# A minibinder against a Sphingomonadaceae response regulator

The binder covered a surface formed by a helix of the target and an adjoining stretch of strand and loop, with nonpolar side chains in the middle and charged ones around the rim. The target was a two-component system response regulator from Sphingomonadaceae, possibly a single domain of it.

Target sequence: MRRGGTVTTAKSIAIVDDDRLIRSSAASLMRSFGIAASTFESAEAFLAADAKEFACIISDVQMGGMSGLDLQDELNRRRISTPLILITAYPTDRLKDRALAGGARYFLEKPWSVDDLLVCLEEIMGPLS

Starting binder, 63 residues: MNYRIKERRLPRNAVFAYIEDDDGDTYFLYAADEDEAISPADKERLRRRQVSLYLEAKARRQQ

Folding the sequences together gives this model.
């Protein structure tokens, strides 16, 4: 028992969504996978924190105030390369093309597949076990 | 279009609910744990919302 080298990441993920129930529910799910999560009710609130402290940002696209695409643009302007996953209930090809062209690591539809999200997170953060 | 709603209990009073469809895929509905409890009313709100989004997504993919 034991060993091996354990890669322990100190970084958490950030969850940005203006629906309180979705934020808390997603954070609970991440904790069940052993992933620490910080939640933010808006893109503005997230930008007030230090984005580089997170391993990944999971953001809704449609939010009051700044959208997830506005958040993406601001991260690019600040030259912050933290991986971004954009999630939307209303996907269109135009929206997906804009998200990916802007550098989003993944673009997912709501409700997201649990397995797909875990695969995305493993590709970004390494094995989650 | 057939699907089932399932809820799984996890250690320390955590719960995880999801849609399982005929293709075997699972889609997130809600989760809760000791740090973030969820009331029965909030479970129902999330269930209705997430199922509605699931049905809309399936309809788009079939067109």
């Amino acid at each position: 028992m034991r060993r091996g080298g354990t890669v322990t990441t100190a970084k958490s993920i950030a969850i940005v969504d203006d629906d309180r129930l979705i934020r808390s529910s997603a954070a609970s799910l991440m904790r069940s996978f052993g992933i620490a999560a910080s939640t933010f009710e808006s893109a503005e609130a997230f930008l007030a924190a230090d984005a580089k402290e997170f391993a990944c940002i999971i953001s809704d696209v449609q939010m009051g105030g700044m959208s997830g695409l506005d958040l993406q643009d601001e991260l690019n302007r600040r030259r912050i390369s933290t991986p971004l996953i954009l999630i939307t209930a209303y996907p269109t090809d135009r929206l997906k093309d804009r998200a990916l062209a802007g550098g989003a690591r993944y673009f997912l539809e709501k409700p997201w597949s649990v397995d797909d999200l875990l695969v995305c997170l493993e590709e970004i953060m390494g094995p989650l076990s | 279009m057939n699907y089932r709603i399932k809820e799984r209990r996890l250690p320390r009073n955590a719960v995880f609910a999801y849609i399982e469809d005929d293709d075997g895929d699972t889609y997130f509905l809600y989760a809760a744990d000791e740090d973030e409890a969820i009331s029965p009313a909030d479970k129902e709100r999330l269930r209705r919302r997430q199922v509605s989004l699931y049905l809309e997504a399936k309809a788009r993919r079939q067109q």

All structures here were predicted by computer, and each outcome was calculated from the modelled interface rather than measured.

## The binder's helix and central strands

The outcome of the first candidate, R60F, was a predicted loss in target engagement. In the binder's helix, Arg60 had rested against target Pro91 and formed a salt bridge with Glu109. Phenylalanine found no lasting partner, and binder Leu53 lost target Ala89. An aromatic ring may have suited this polar edge poorly.

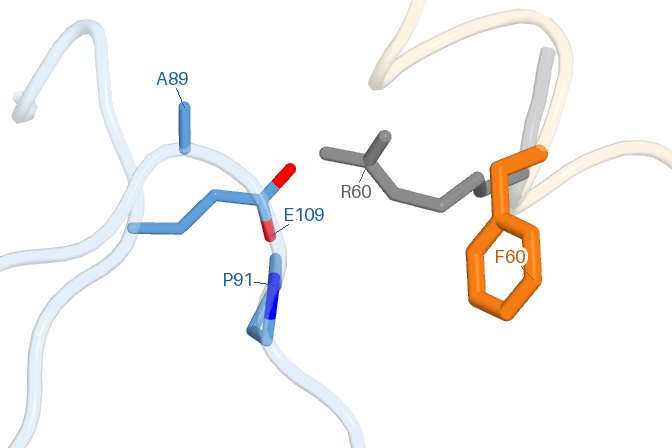
R60F near target Ala89, Pro91 and Glu109, with the old side chain gray, the new one orange and target residues blue. The close-ups each come from a single predicted structure, whose polar contacts are dashed; the text goes by what most predictions agree on, which may be fewer bonds.

F28D, A57D and R61V together likely made the binder far looser than the running best, and no reliable complex emerged. Phe28, in the binder's third strand, had lain against target Ser25, Ala26, Leu29 and Trp112. In the binder's helix, Ala57 had grazed target Glu109 and Lys110, while Arg61 had paired with Glu109. Burying a charge at 28 was a plausible cause, though not an isolated one.

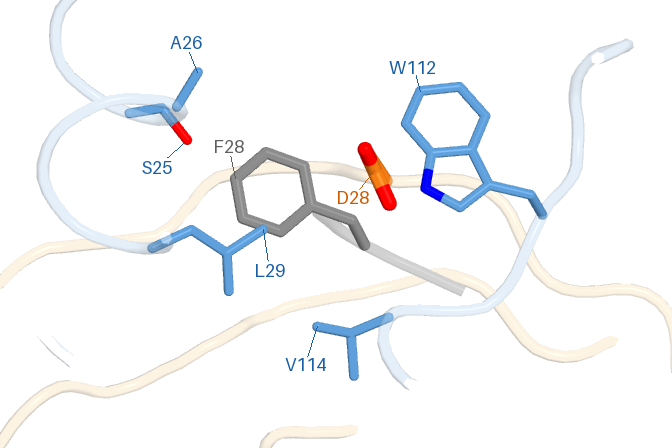
F28D with target Ser25, Ala26, Leu29, Trp112 and Val114.

F28Y with D42N and L46Q was a predicted loss for binding. Binder Tyr28 kept the backbone pairing with target Trp112 and added hydrogen bonds to the backbone of Ser25 and Ala26. In the binder's helix, however, Asn42 lost the salt bridge to target Arg20 and the more polar Gln46 lost Ile22, which may explain the decline.

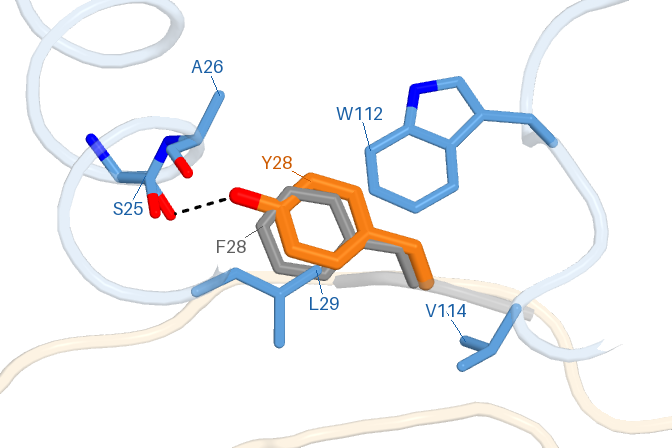
F28Y with target Ser25, Ala26, Leu29, Trp112 and Val114.

F16L improved predicted engagement and became the running best. Phe16, in the binder's second strand, had touched target Leu29 and Val114, whereas leucine kept only Val114. Meanwhile binder Phe28 reached Val114, and binder Arg12 gained contact with target Ser32, including a hydrogen bond to its backbone. The smaller side chain perhaps let its neighbours settle closer.

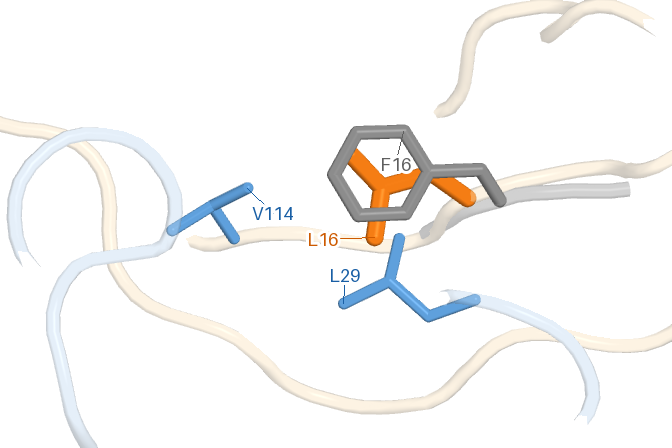
F16L with target Leu29 and Val114.

## Along the target's helix

A31M, Y54V and R60K likely loosened binding greatly, leaving no trustworthy pose. Binder Ala31, in the third strand, had sat against target Leu29 with its backbone hydrogen-bonded to Ser25, so methionine may have been too bulky. Binder Tyr54 had covered target Pro111, and Arg60 had engaged Ala89, Pro91 and Glu109, so changes there could also have contributed.

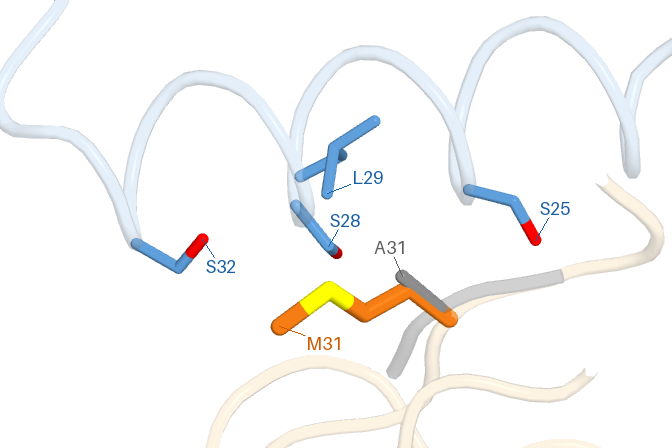
A31M with target Ser25, Ser28, Leu29 and Ser32.

E36W was a predicted gain for binding and was carried forward. Glu36, in a binder loop, had only brushed target Ser24, Ser28 and Arg31. Tryptophan lay against Leu21, Ser24 and Ser25, its broad ring probably covering helix surface that the glutamate had left exposed.

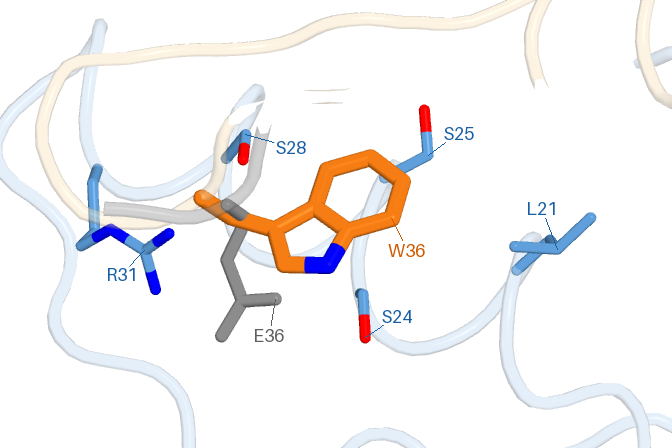
E36W with target Leu21, Ser24, Ser25, Ser28 and Arg31.

The outcome of R12W, A31D and D35R was a large predicted loss. Binder Trp12 touched target Arg31 and Ser32 but lacked the arginine's hydrogen bond. Binder Asp31 bonded to target Ser28 but left Leu29, and binder Asp33 lost Ser28. The swap at 35 replaced a salt bridge to target Arg31 with a like charge, which was probably unfavorable.

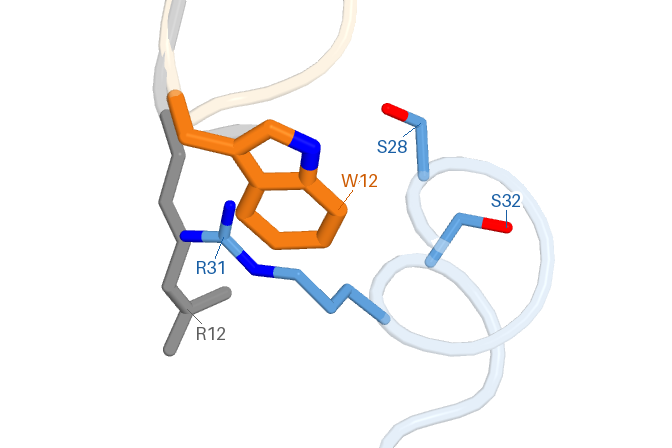
R12W with target Ser28, Arg31 and Ser32, the old binder overlaid on the new pose.

F28Y, D35E and Y54L likely left the binder neither tighter nor looser, and the running best stood. Binder Tyr28 kept target Leu29 and Trp112 and hydrogen-bonded to Ser25, Glu35 preserved the salt bridge to Arg31, and Leu54 still met Pro111. Each swap retained its position's main role, suggesting that tyrosine was not the chief problem in the earlier F28Y candidate.

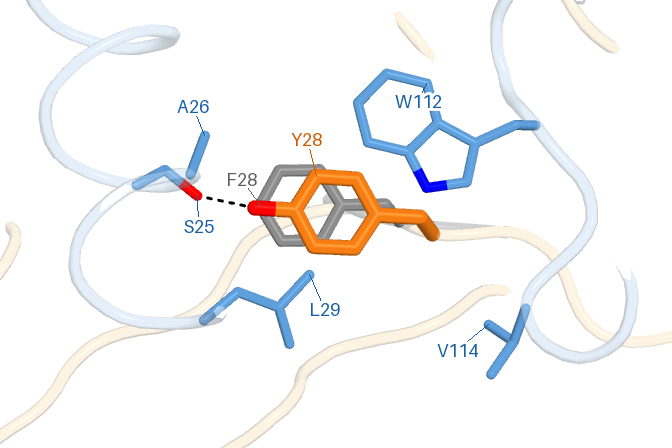
F28Y with target Ser25, Ala26, Leu29, Trp112 and Val114.

R12W, A32G and L46E amounted to a large loss for modelled binding. Binder Trp12 again gave up the hydrogen bond to target Ser32, and Glu46 kept Leu21 but lost Ile22. Binder Ala32 had scarcely reached target Ser28, and glycine made no stable contact. Charge beside nonpolar residues or a more flexible strand could each have hurt.

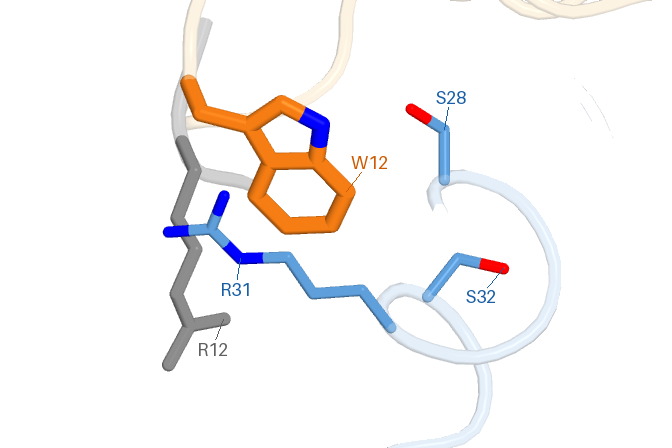
R12W with target Ser28, Arg31 and Ser32, the old binder overlaid on the new pose.

## The strand pairing and its flanks

For T26Y, D33V and D42E, predicted engagement fell sharply. In the binder's third strand, Tyr26 traded a hydrogen bond to target Ser113 for backbone pairing with Val114, and helix residue Glu42 gained a salt bridge to target Arg20. But binder Val33 lost the aspartate's bonds to target Ser28 and Arg31, Asp35 lost Arg31 too, and Trp36 left Leu21 and Ser25. Disruption of this loop probably outweighed the additions.

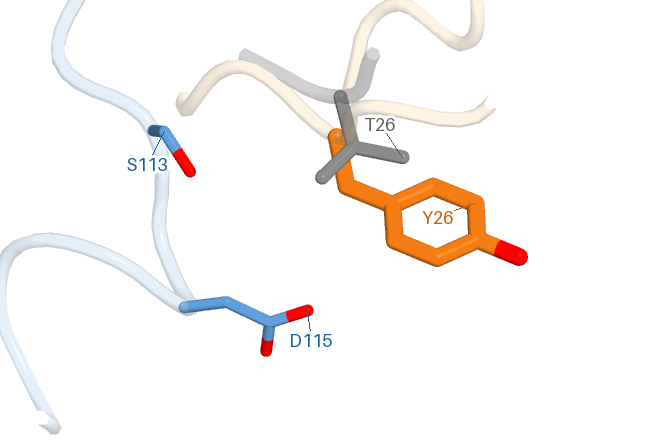
T26Y with target Ser113 and Asp115.

T26I, Y27F and Q50F likely made the binder tighter, and all were kept in the running best. Binder Ile26 paired with the backbone of target Val114 and also touched its side chain, while Phe27 kept the tyrosine's contacts with Pro111 and Ser113. In the binder's helix, Gln50 had skimmed target Ile22 and Pro111, but Phe50 nestled against both and Lys110. Added nonpolar contact was the probable benefit, though no single swap could be credited.

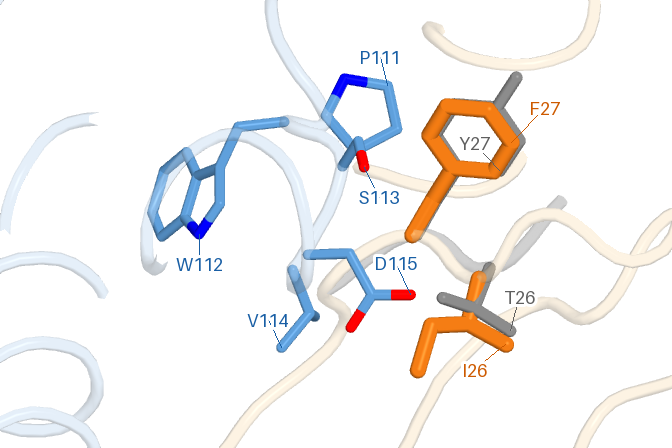
Y27F and T26I with target Pro111, Trp112, Ser113, Val114 and Asp115.

R60I was predicted to be roughly binding-neutral and was not kept. Like phenylalanine earlier, isoleucine gave up target Pro91 and Glu109. Those contacts thus seemed dispensable in this background, and their loss alone did not explain R60F.

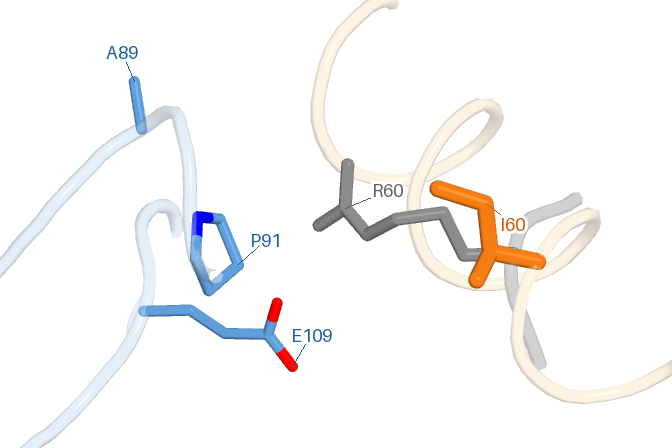
R60I with target Ala89, Pro91 and Glu109.

The outcome of F27Y, F50V and R61E was a loss in computed engagement. Binder Tyr27 kept its target partners and added Trp112. The smaller Val50 held target Pro111 but no longer reached Ile22 or Lys110, and Glu61 lost the salt bridge to target Glu109. Those two swaps seemed the likelier causes.

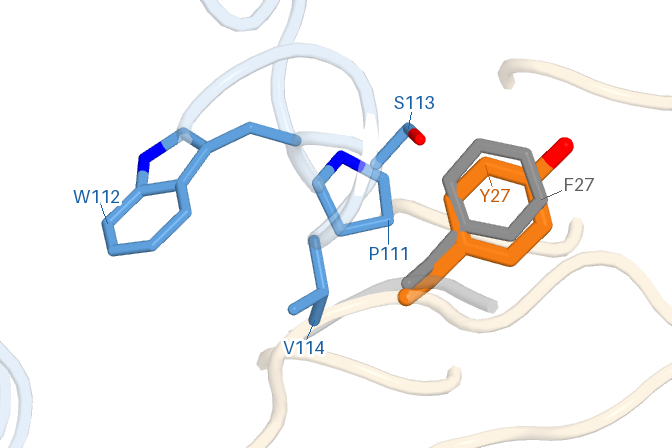
F27Y with target Pro111, Trp112, Ser113 and Val114.

L10F, F28M and R60K likely made the binder much looser. Binder Met28 reproduced the phenylalanine's contacts, while Lys60 held neither target Pro91 nor Glu109. Phe10, in the binder's first strand, lost target Ser32, and nearby Arg12 let go of Ser32 and Gly34. Release of that edge may have mattered, but the contacts did not clearly explain so large a drop.

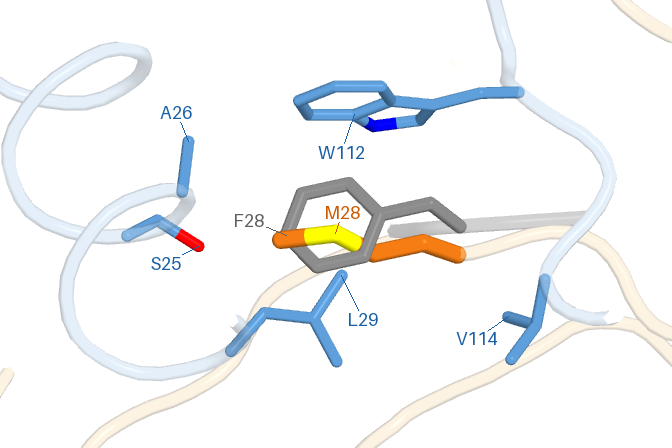
F28M with target Ser25, Ala26, Leu29, Trp112 and Val114.

R12N, I26S and F27E were a predicted loss for binding. Binder Asn12 lost target Ser32 and Gly34, and Ser26 gave up its pairing and nonpolar contact with Val114. Binder Glu27 still touched target Pro111 and added a hydrogen bond to the Ser113 backbone, apparently too little to compensate.

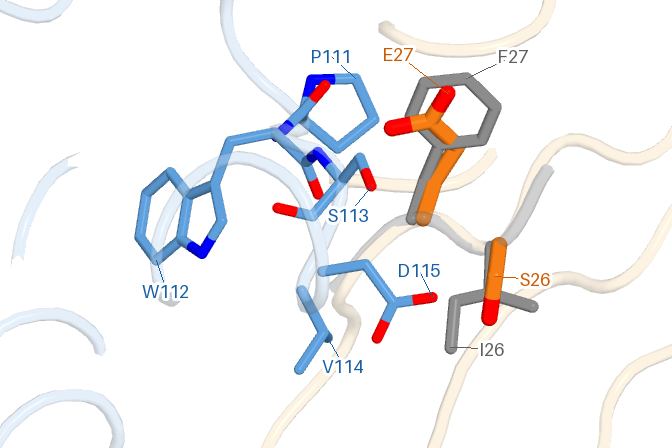
F27E and I26S with target Pro111, Trp112, Ser113, Val114 and Asp115.

L16W, L46H and R49Q brought a large loss in predicted engagement. Binder Trp16 added target Leu29, His46 added Ile22, and Gln49 removed a positive charge near target Lys110, all seemingly helpful. Yet binder Arg12 lost target Gly34, Ala31 lost Ser28 and Asp35 lost its salt bridge to Arg31. Bulk at 16 may have displaced them, consistent with the F16L result.

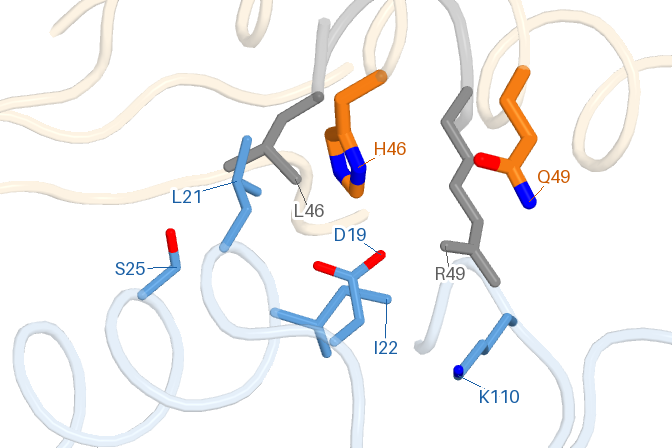
L46H and R49Q with target Asp19, Leu21, Ile22, Ser25 and Lys110.

## The resulting interface

The best design overall carried F16L, T26I, Y27F, E36W and Q50F. It was predicted to bind far better than the start, with a confidently modelled interface.

Final sequence: MNYRIKERRLPRNAVLAYIEDDDGDIFFLYAADEDWAISPADKERLRRRFVSLYLEAKARRQQ

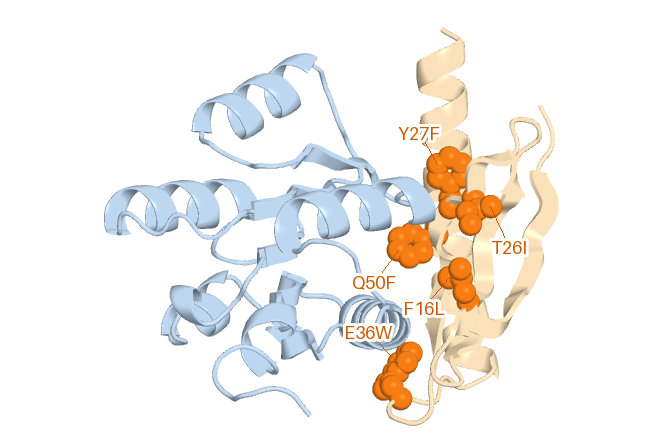
The final complex, with the target pale blue, the binder pale orange and side chains changed from the start as orange spheres.

The predictions favored a binder strand paired with the backbone of target Trp112 and Val114, with nonpolar side chains at binder positions 26 and 27 and an aromatic at 28 against target Leu29. They also favored leucine over a ring at binder 16, tryptophan at 36 over target Leu21, Ser24 and Ser25, and phenylalanine at 50 between target Ile22 and Pro111.

At the rim, the better-predicted designs kept binder Arg12 at target Ser32, acidic residues at binder 33 and 35 facing target Arg31, and binder Arg61 beside target Glu109. Binder position 60 tolerated isoleucine, though phenylalanine fared worse. On evidence from combined swaps only, the predictions argued against charge at binder 28, anything larger than alanine at 31, polar replacements for Leu46, and loss of the acids facing target Arg31.